Notebook: a minibinder for an Hsp20/alpha crystallin family protein

The target was an Hsp20/alpha crystallin family protein from Falsibacillus.

Target sequence: MDENQFDSGELEKCLEQMFLDPLTSLLDYTQFRVDVFETGEEIIVEALFQDSHFQEIILARKDECLEIEIVLDDQSKRKRDISFPFSLQFIPFETFWDDRRLEVRMKKKIESSPQPTMYRIQSS

Starting minibinder sequence: SLSRAQRVSILADNLLPKVERAAEKANEPPSVSRAELEAGANIILDSLEANKDKGEEFIVIVPLGGYRFYLPLIPPPQ

This is the structural model for those sequences.
Amino acid sequence: MDENQFDSGELEKCLEQMFLDPLTSLLDYTQFRVDVFETGEEIIVEALFQDSHFQEIILARKDECLEIEIVLDDQSKRKRDISFPFSLQFIPFETFWDDRRLEVRMKKKIESSPQPTMYRIQSS
Amino acid sequence: SLSRAQRVSILADNLLPKVERAAEKANEPPSVSRAELEAGANIILDSLEANKDKGEEFIVIVPLGGYRFYLPLIPPPQ
């Protein structure tokens, strides 16, 4: 069996990704990290922003996708799309922002009316 | 190189803190067995193999400790 430098097989490449942070997407590094998990009552989406100052955070419902966009002070943008196996149209969001962390809590109890397509969070 | 069993063990070790954080956010004590963590690790490894030809991120859902984790994964380059 060849040494690691001559054989970049599936196993070795998977290992390298696992050692750096095996559960981290490349987009965590180029955009921002998101963690998504579902409890008995809610789905929790956490977006973790680096030390960059932001002007605005935009949350958008796009069918079964939650889009999180951050506009930085230099007008550059970072974005993540999180896909769900269900429509977000009637699921209410509750948002919390704490320094460099945005938390979106999605209630699993469906409302009778469509929820807003877009939410804006301004830096203060 | 690492065996499949060793990879499962490493992944299970990395999944445990995710369960602990979810439990903290839910105000619950964490409750997950090693067998569950290893089952989750196997789902991840199987999903990476099944998607090895993709050049883009995909999401795998992993049930652990009463929670479901939406894990964005990128297959390694071939």
């Amino acid at each position: 069996m060849d040494e690691n430098q001559f054989d970049s097989g599936e196993l070795e490449k998977c290992l390298e990704q696992m050692f750096l942070d095996p559960l981290t997407s490349l987009l965590d590094y180029t955009q921002f990290r998101v963690d998504v998990f579902e409890t008995g009552e809610e789905i929790i989406v956490e977006a973790l922003f680096q030390d960059s100052h932001f002007q605005e955070i935009i949350l958008a419902r796009k069918d079964e996708c939650l889009e999180i966009e951050i506009v930085l002070d230099d007008q550059s943008k970072r974005k993540r799309d999180i896909s769900f196996p269900f429509s977000l149209q009637f699921i209410p969001f509750e948002t919390f922002w704490d320094d460099r962390r945005l938390e979106v809590r999605m209630k699993k109890k469906i409302e009778s009316s469509p929820q807003p397509t877009m939410y804006r969070i301004q830096s203060s | 190189s690492l065996s499949r069993a060793q990879r499962v063990s490493i992944l299970a070790d990395n999944l445990l803190p995710k369960v602990e954080r979810a439990a903290e956010k839910a105000n619950e004590p964490p409750s997950v067995s090693r067998a569950e963590l290893e089952a989750g690790a196997n789902i991840i490894l199987d999903s990476l193999e099944a998607n090895k030809d993709k050049g883009e991120e995909f999401i795998v859902i992993v049930p652990l400790g009463g929670y479901r984790f939406y894990l964005p994964l990128i297959p390694p380059p071939q």

Every structure described here, and every gain or loss in binding, was computed; none was measured.

1. The first mutant carried P72V, in the binder's second strand. It was predicted to diminish binding greatly, so P72 stayed. In the starting design P72 made only light contact with the target's L23, S25 and R80. V72 touched P22, S25 and R80 just as lightly, while nearby binder residues gained contacts: I59 against the target's S83, and Y70 against E38 and F86. Nothing in these contacts accounts for so large a loss. Proline is more rigid than valine, so the change may have disturbed the binder's own backbone, but that is only an inference.

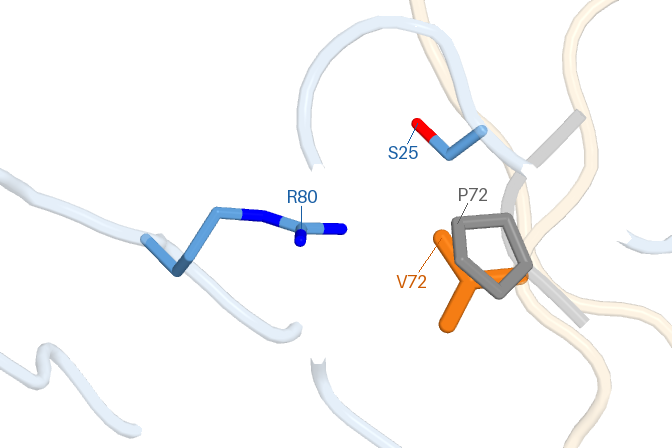
P72V in the binder, with the target's S25 and R80; the old side chain is gray, the new one orange and the target's residues blue. Throughout, dashed lines are the polar contacts of just the one model drawn; the text follows the consensus of the predictions, so the two can differ.

2. The next mutant tested I74V, in the loop near the binder's C-terminus. By the score it was level with the running best, which was kept. I74 had rested against the target's S25. The shorter V74 made only slight contact with S25 and L26. Both side chains are greasy and branched, and the loss of one carbon here probably cost too little to register.

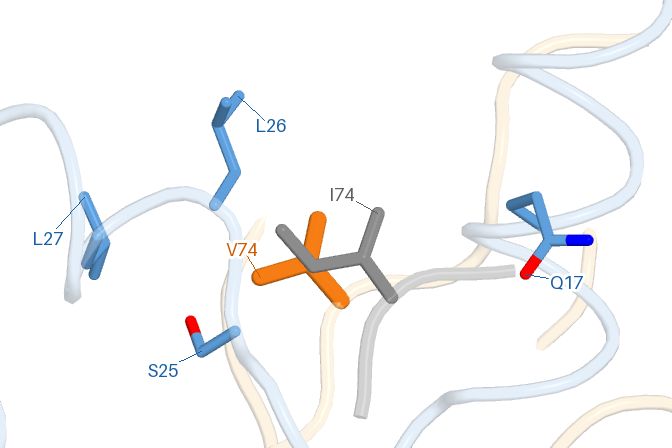
I74V in the binder, with the target's Q17, S25, L26 and L27.

3. Q78S changed the binder's last residue. Predicted binding did not move, and Q78 was retained. Neither the longer amide side chain of glutamine nor the small hydroxyl of serine held a steady contact with the target. Both are polar and uncharged, and with no partner to lose, a neutral result is what one would expect.

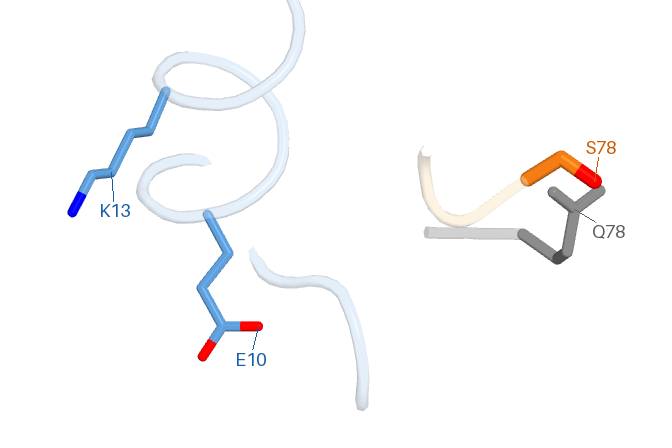
Q78S at the binder's C-terminus, with the target's E10 and K13.

4. S1A was made at the opposite end of the chain, in the loop before helix 1. This mutant also scored about the same as the running best, and S1 was kept. Serine had no lasting contact with the target, and alanine found none. Removing a hydroxyl that was not engaged with the target appears to have cost nothing.

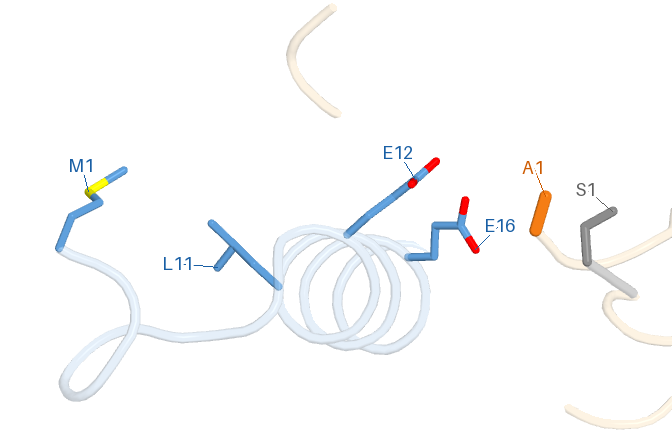
S1A at the binder's N-terminus, with the target's M1, L11, E12 and E16.

5. F69A cut back an aromatic residue in the binder's second strand. The mutant was inferior by the score, and F69 was restored. F69 had lain against the target's F37, ring near ring. A69 was too short to do so and only grazed V36. The binder's K25 also lost its contact with F37, although I61 picked up P85 and Y70 picked up E38. The likeliest reason for the loss is the missing aromatic bulk over F37, which the new contacts did not make up for.

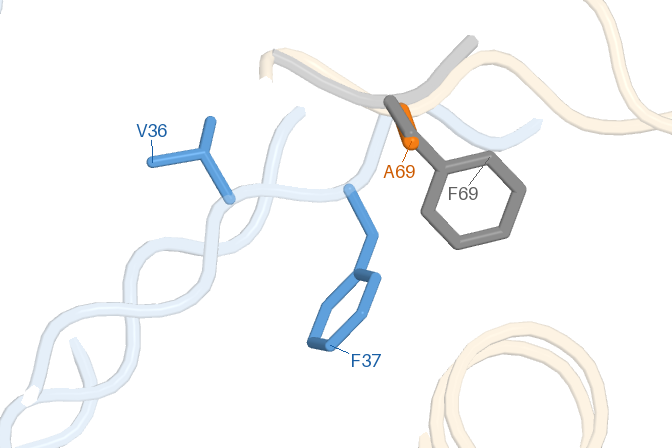
F69A in the binder, with the target's V36 and F37.

6. E57K reversed a charge in the loop just before the binder's first strand. The change was predicted to diminish binding, so E57 remained in the running best. E57 had done three things at once: it hydrogen-bonded to the target's S25, lay against L27 and formed a salt bridge with R80. K57 kept no steady contact, and the binder shifted on the target, with Y70 now reaching P85 and F86. A positive side chain facing the positive R80 would be expected to repel it, which fits the loss.

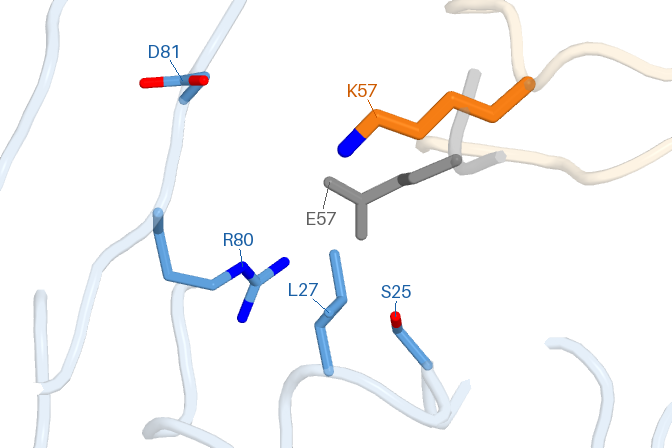
E57K in the binder, with the target's S25, L27, R80 and D81.

7. I59V trimmed a side chain in the binder's first strand. The score was essentially unchanged, and I59 was kept. Isoleucine had only brushed the target's S83, and valine did the same. The two side chains are alike in shape and greasiness, so with so little contact at stake there was probably not much to win or lose.

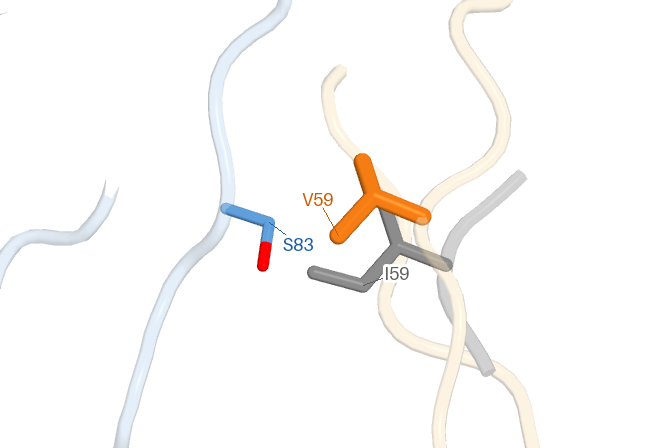
I59V in the binder, with the target's S83.

8. E49D shortened an acidic side chain in helix 2. It made no real difference to predicted binding, and E49 was carried on. Neither residue had a steady contact with the target. The negative charge was preserved and only the reach changed, which seems to matter little where nothing is being reached.

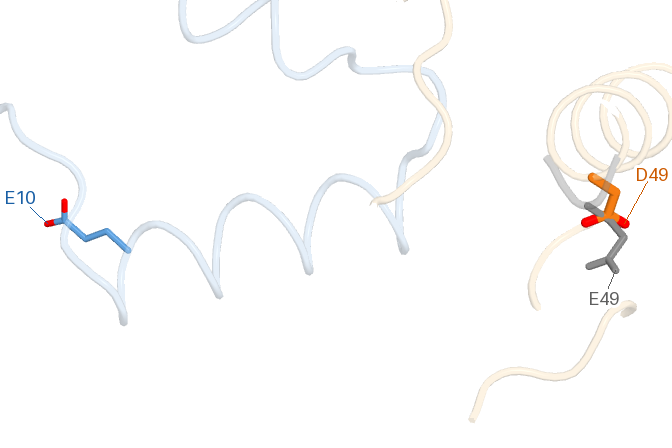
E49D in the binder's helix 2, with the target's E10.

9. P77L replaced a proline in the C-terminal loop with a larger, more flexible greasy residue. The mutant scored on a par with the running best, which stood. Neither P77 nor L77 held on to the target. Elsewhere the binder's R21 swung toward the target's D35 and formed a salt bridge, but this also brought it near the positive R33. Those two effects may have offset each other.

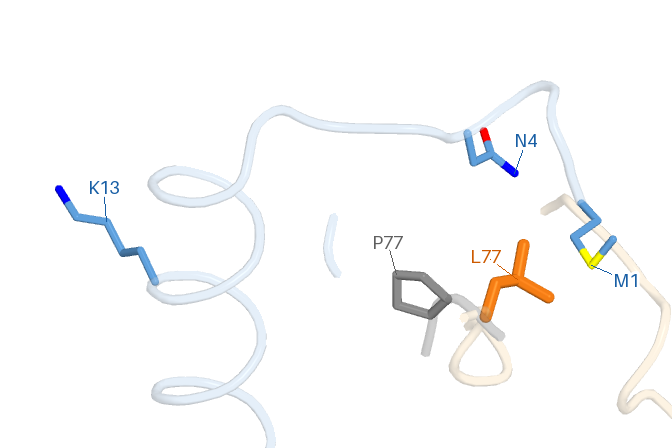
P77L in the binder's C-terminal loop, with the target's M1, N4 and K13.

10. A22G removed a single methyl group from helix 1. Predicted binding held steady, and A22 was kept. The methyl of A22 had sat against the target's F37; G22, with no side chain, made only faint contact there. Other binder residues also cover F37, F69 among them, which may be why so small a loss did not show.

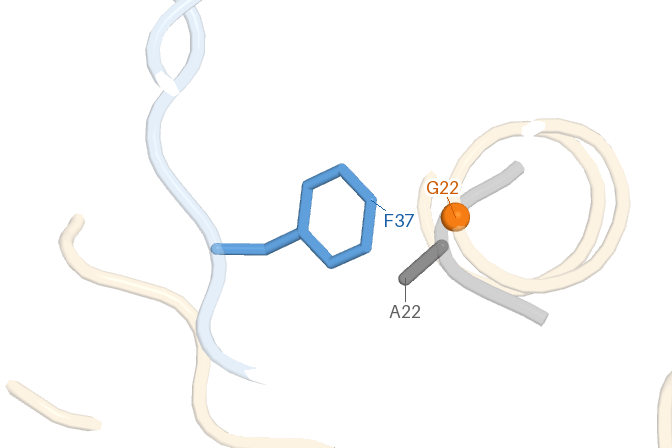
A22G in the binder's helix 1, with the target's F37.

11. Y70A stripped the aromatic ring from a residue in the binder's second strand. It was predicted to diminish binding severely, and Y70 was restored. Y70 had been one of the busiest residues at the interface: its backbone hydrogen-bonded to the backbone of the target's V36, it lay against V36 and F84, and it made a further hydrogen bond to E38. With A70 the model no longer settled on a trustworthy placement, so no new contacts can be read. Losing both the large ring and its hydroxyl is the probable cause.

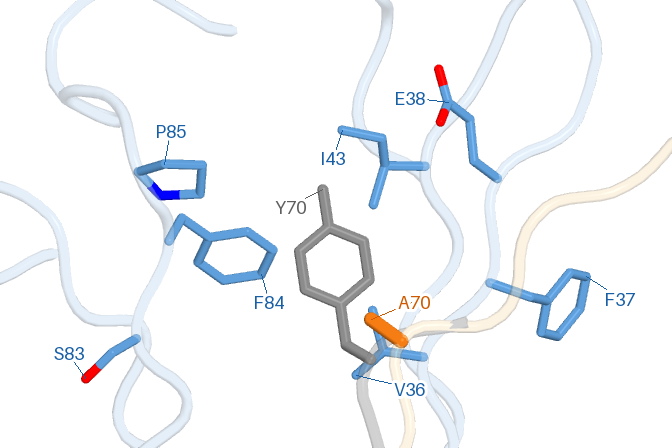
Y70A in the binder, with the target's V36, F37, E38, I43, S83, F84 and P85.

12. E57H returned to the loop position tried earlier with lysine. This mutant too was inferior by the score, and E57 stayed. H57 still lay against the target's L27, but the hydrogen bond to S25 and the salt bridge with R80 were gone, and the binder shifted. N14 in helix 1 gained a hydrogen bond to D21, without rescuing the score. Lysine and histidine have one shortcoming in common here: neither offers the negative charge that E57 set against R80.

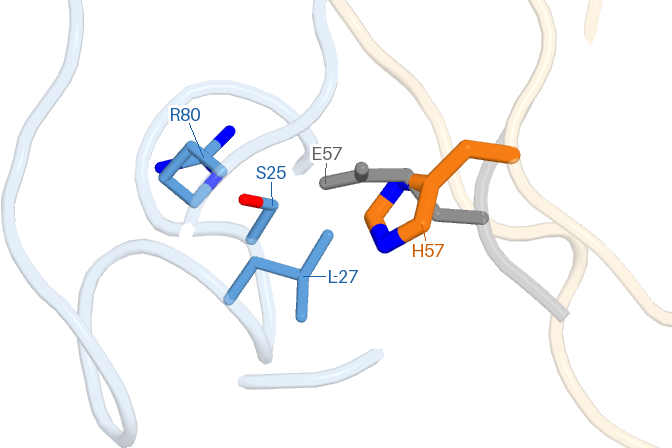
E57H in the binder, with the target's S25, L27 and R80.

13. L15F put an aromatic ring into the middle of helix 1. The outcome was a draw with the running best, and L15 was retained. Leucine had rested on the target's L23, and phenylalanine did so as well, while I59 gained contact with S83. Both are large and greasy, so the spot over L23 seems to accept either.

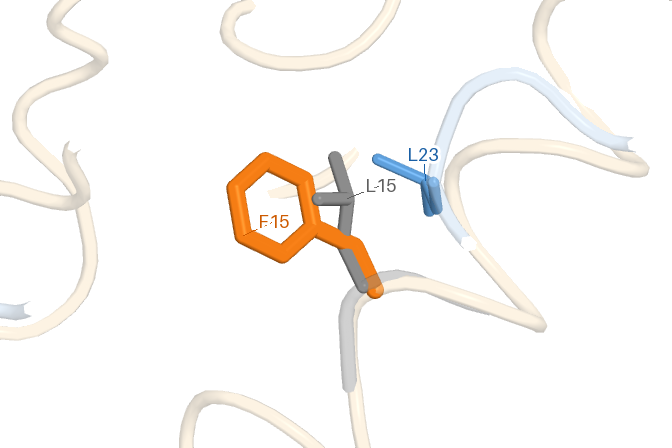
L15F in the binder's helix 1, with the target's L23 and the old binder laid onto the new pose.

14. K18I exchanged a charged residue in helix 1 for a greasy one. The mutant was predicted to diminish binding, and K18 was kept. The lysine had lain along the target's L23 and formed a salt bridge with D35, despite having the positive R33 close by. I18 preserved the contact with L23 but could not pair with D35, and the binder shifted. Escaping R33 evidently did not compensate; the lost salt bridge is the most likely reason.

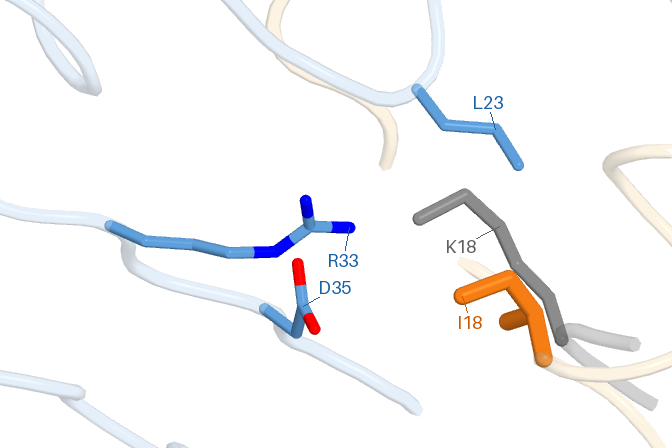
K18I in the binder's helix 1, with the target's L23, R33 and D35.

15. L11I swapped one greasy residue for its isomer near the start of helix 1. The change was predicted to boost binding, and I11 entered the running best. Leucine had lain against the target's P22 and L23, and isoleucine covered the same two residues. The differences appeared around it: N14 gained a hydrogen bond to D21, and L48 came to rest on P22. These may have helped, but the N14 bond had also formed in the losing E57H mutant, so it does not guarantee a gain. The contacts leave the cause open.

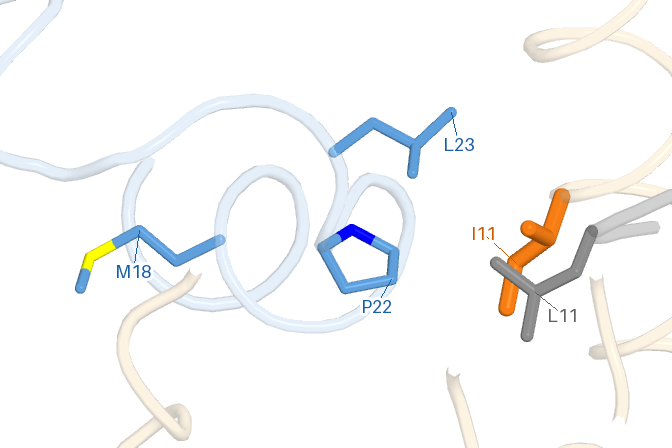
L11I in the binder's helix 1, with the target's M18, P22 and L23.

16. P72R, now on top of I11, revisited the second-strand proline with a long, positively charged side chain. Predicted binding fell sharply, and P72 stayed once more. Arginine reached further than proline, grazing the target's P22, S25, V36, R80, I82 and S83, yet none of these contacts was firm. The binder's E57 meanwhile lost its contact with L27. Placing a positive charge beside R80 is unfavorable, but V72 had failed just as badly without one, so the loss of proline itself may be the common factor.

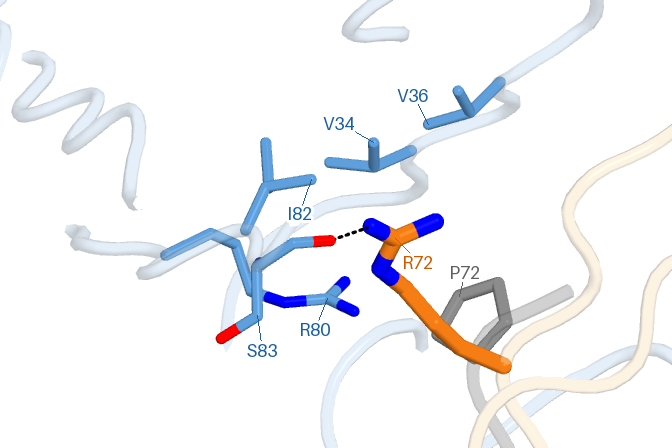
P72R in the binder, with the target's V34, V36, R80, I82 and S83.

17. R21H, also built on I11, changed a long basic residue in helix 1 to a smaller aromatic one. It was superior by the score, and H21 joined I11 in the running best. R21 had formed a salt bridge with the target's E46 but sat close to the positive R101. H21 kept hold of E46 through a hydrogen bond and also lay against F37. I44 gained contact with L23, while L48 let go of P22. A plausible reason is that the ring suits F37 while the smaller side chain avoids crowding R101.

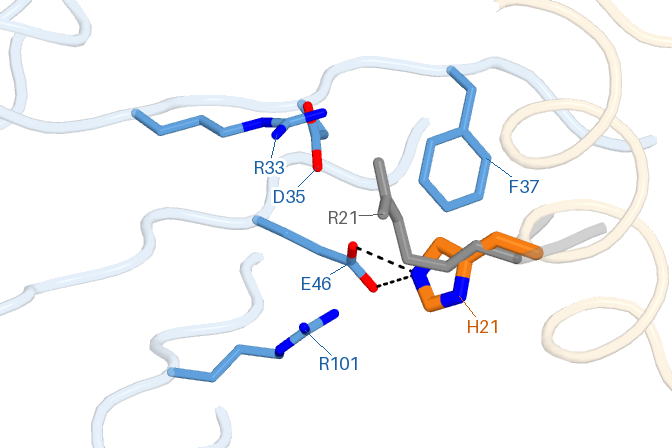
R21H in the binder's helix 1, with the target's R33, D35, F37, E46 and R101.

The overall best was therefore the starting design with L11I and R21H, predicted to bind far better than the start.

Final minibinder sequence: SLSRAQRVSIIADNLLPKVEHAAEKANEPPSVSRAELEAGANIILDSLEANKDKGEEFIVIVPLGGYRFYLPLIPPPQ

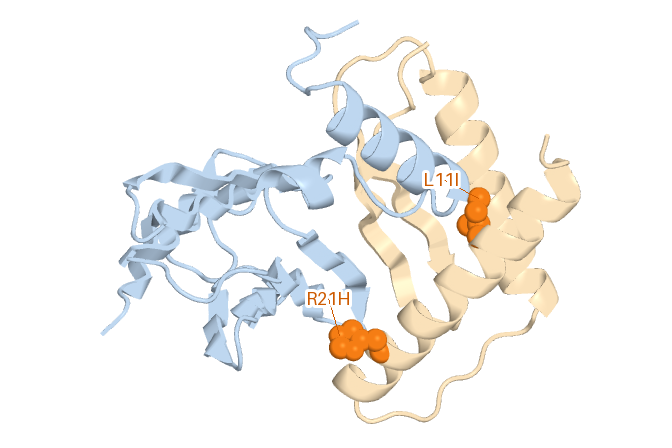
The whole final complex, with the target pale blue, the binder pale orange and the side chains that differ from the start shown as orange spheres.

What this target wants from a binder, as far as the predictions go, is a greasy and aromatic surface edged with well-placed charges. On helix 1, positions 11 and 15 favor large greasy side chains over the target's P22 and L23; isoleucine was preferred at 11, while leucine and phenylalanine were equals at 15. Position 18 favors a lysine that can pair with D35 as well as cover L23. Position 21 favors histidine, which meets both F37 and E46.

On the second strand, the predictions favor keeping the aromatic residues F69, against the target's F37, and above all Y70, against V36, E38 and F84. P72 is also best left alone: valine and arginine both failed badly there, though its few contacts do not say why. In the loop at 57, a negative charge facing R80 is favored, and lysine and histidine are to be avoided. Small trims at 22, 59 and 74 were tolerated, as were the changes tried at 1, 49, 77 and 78, so these positions seem to offer freedom rather than an obvious route to tighter predicted binding.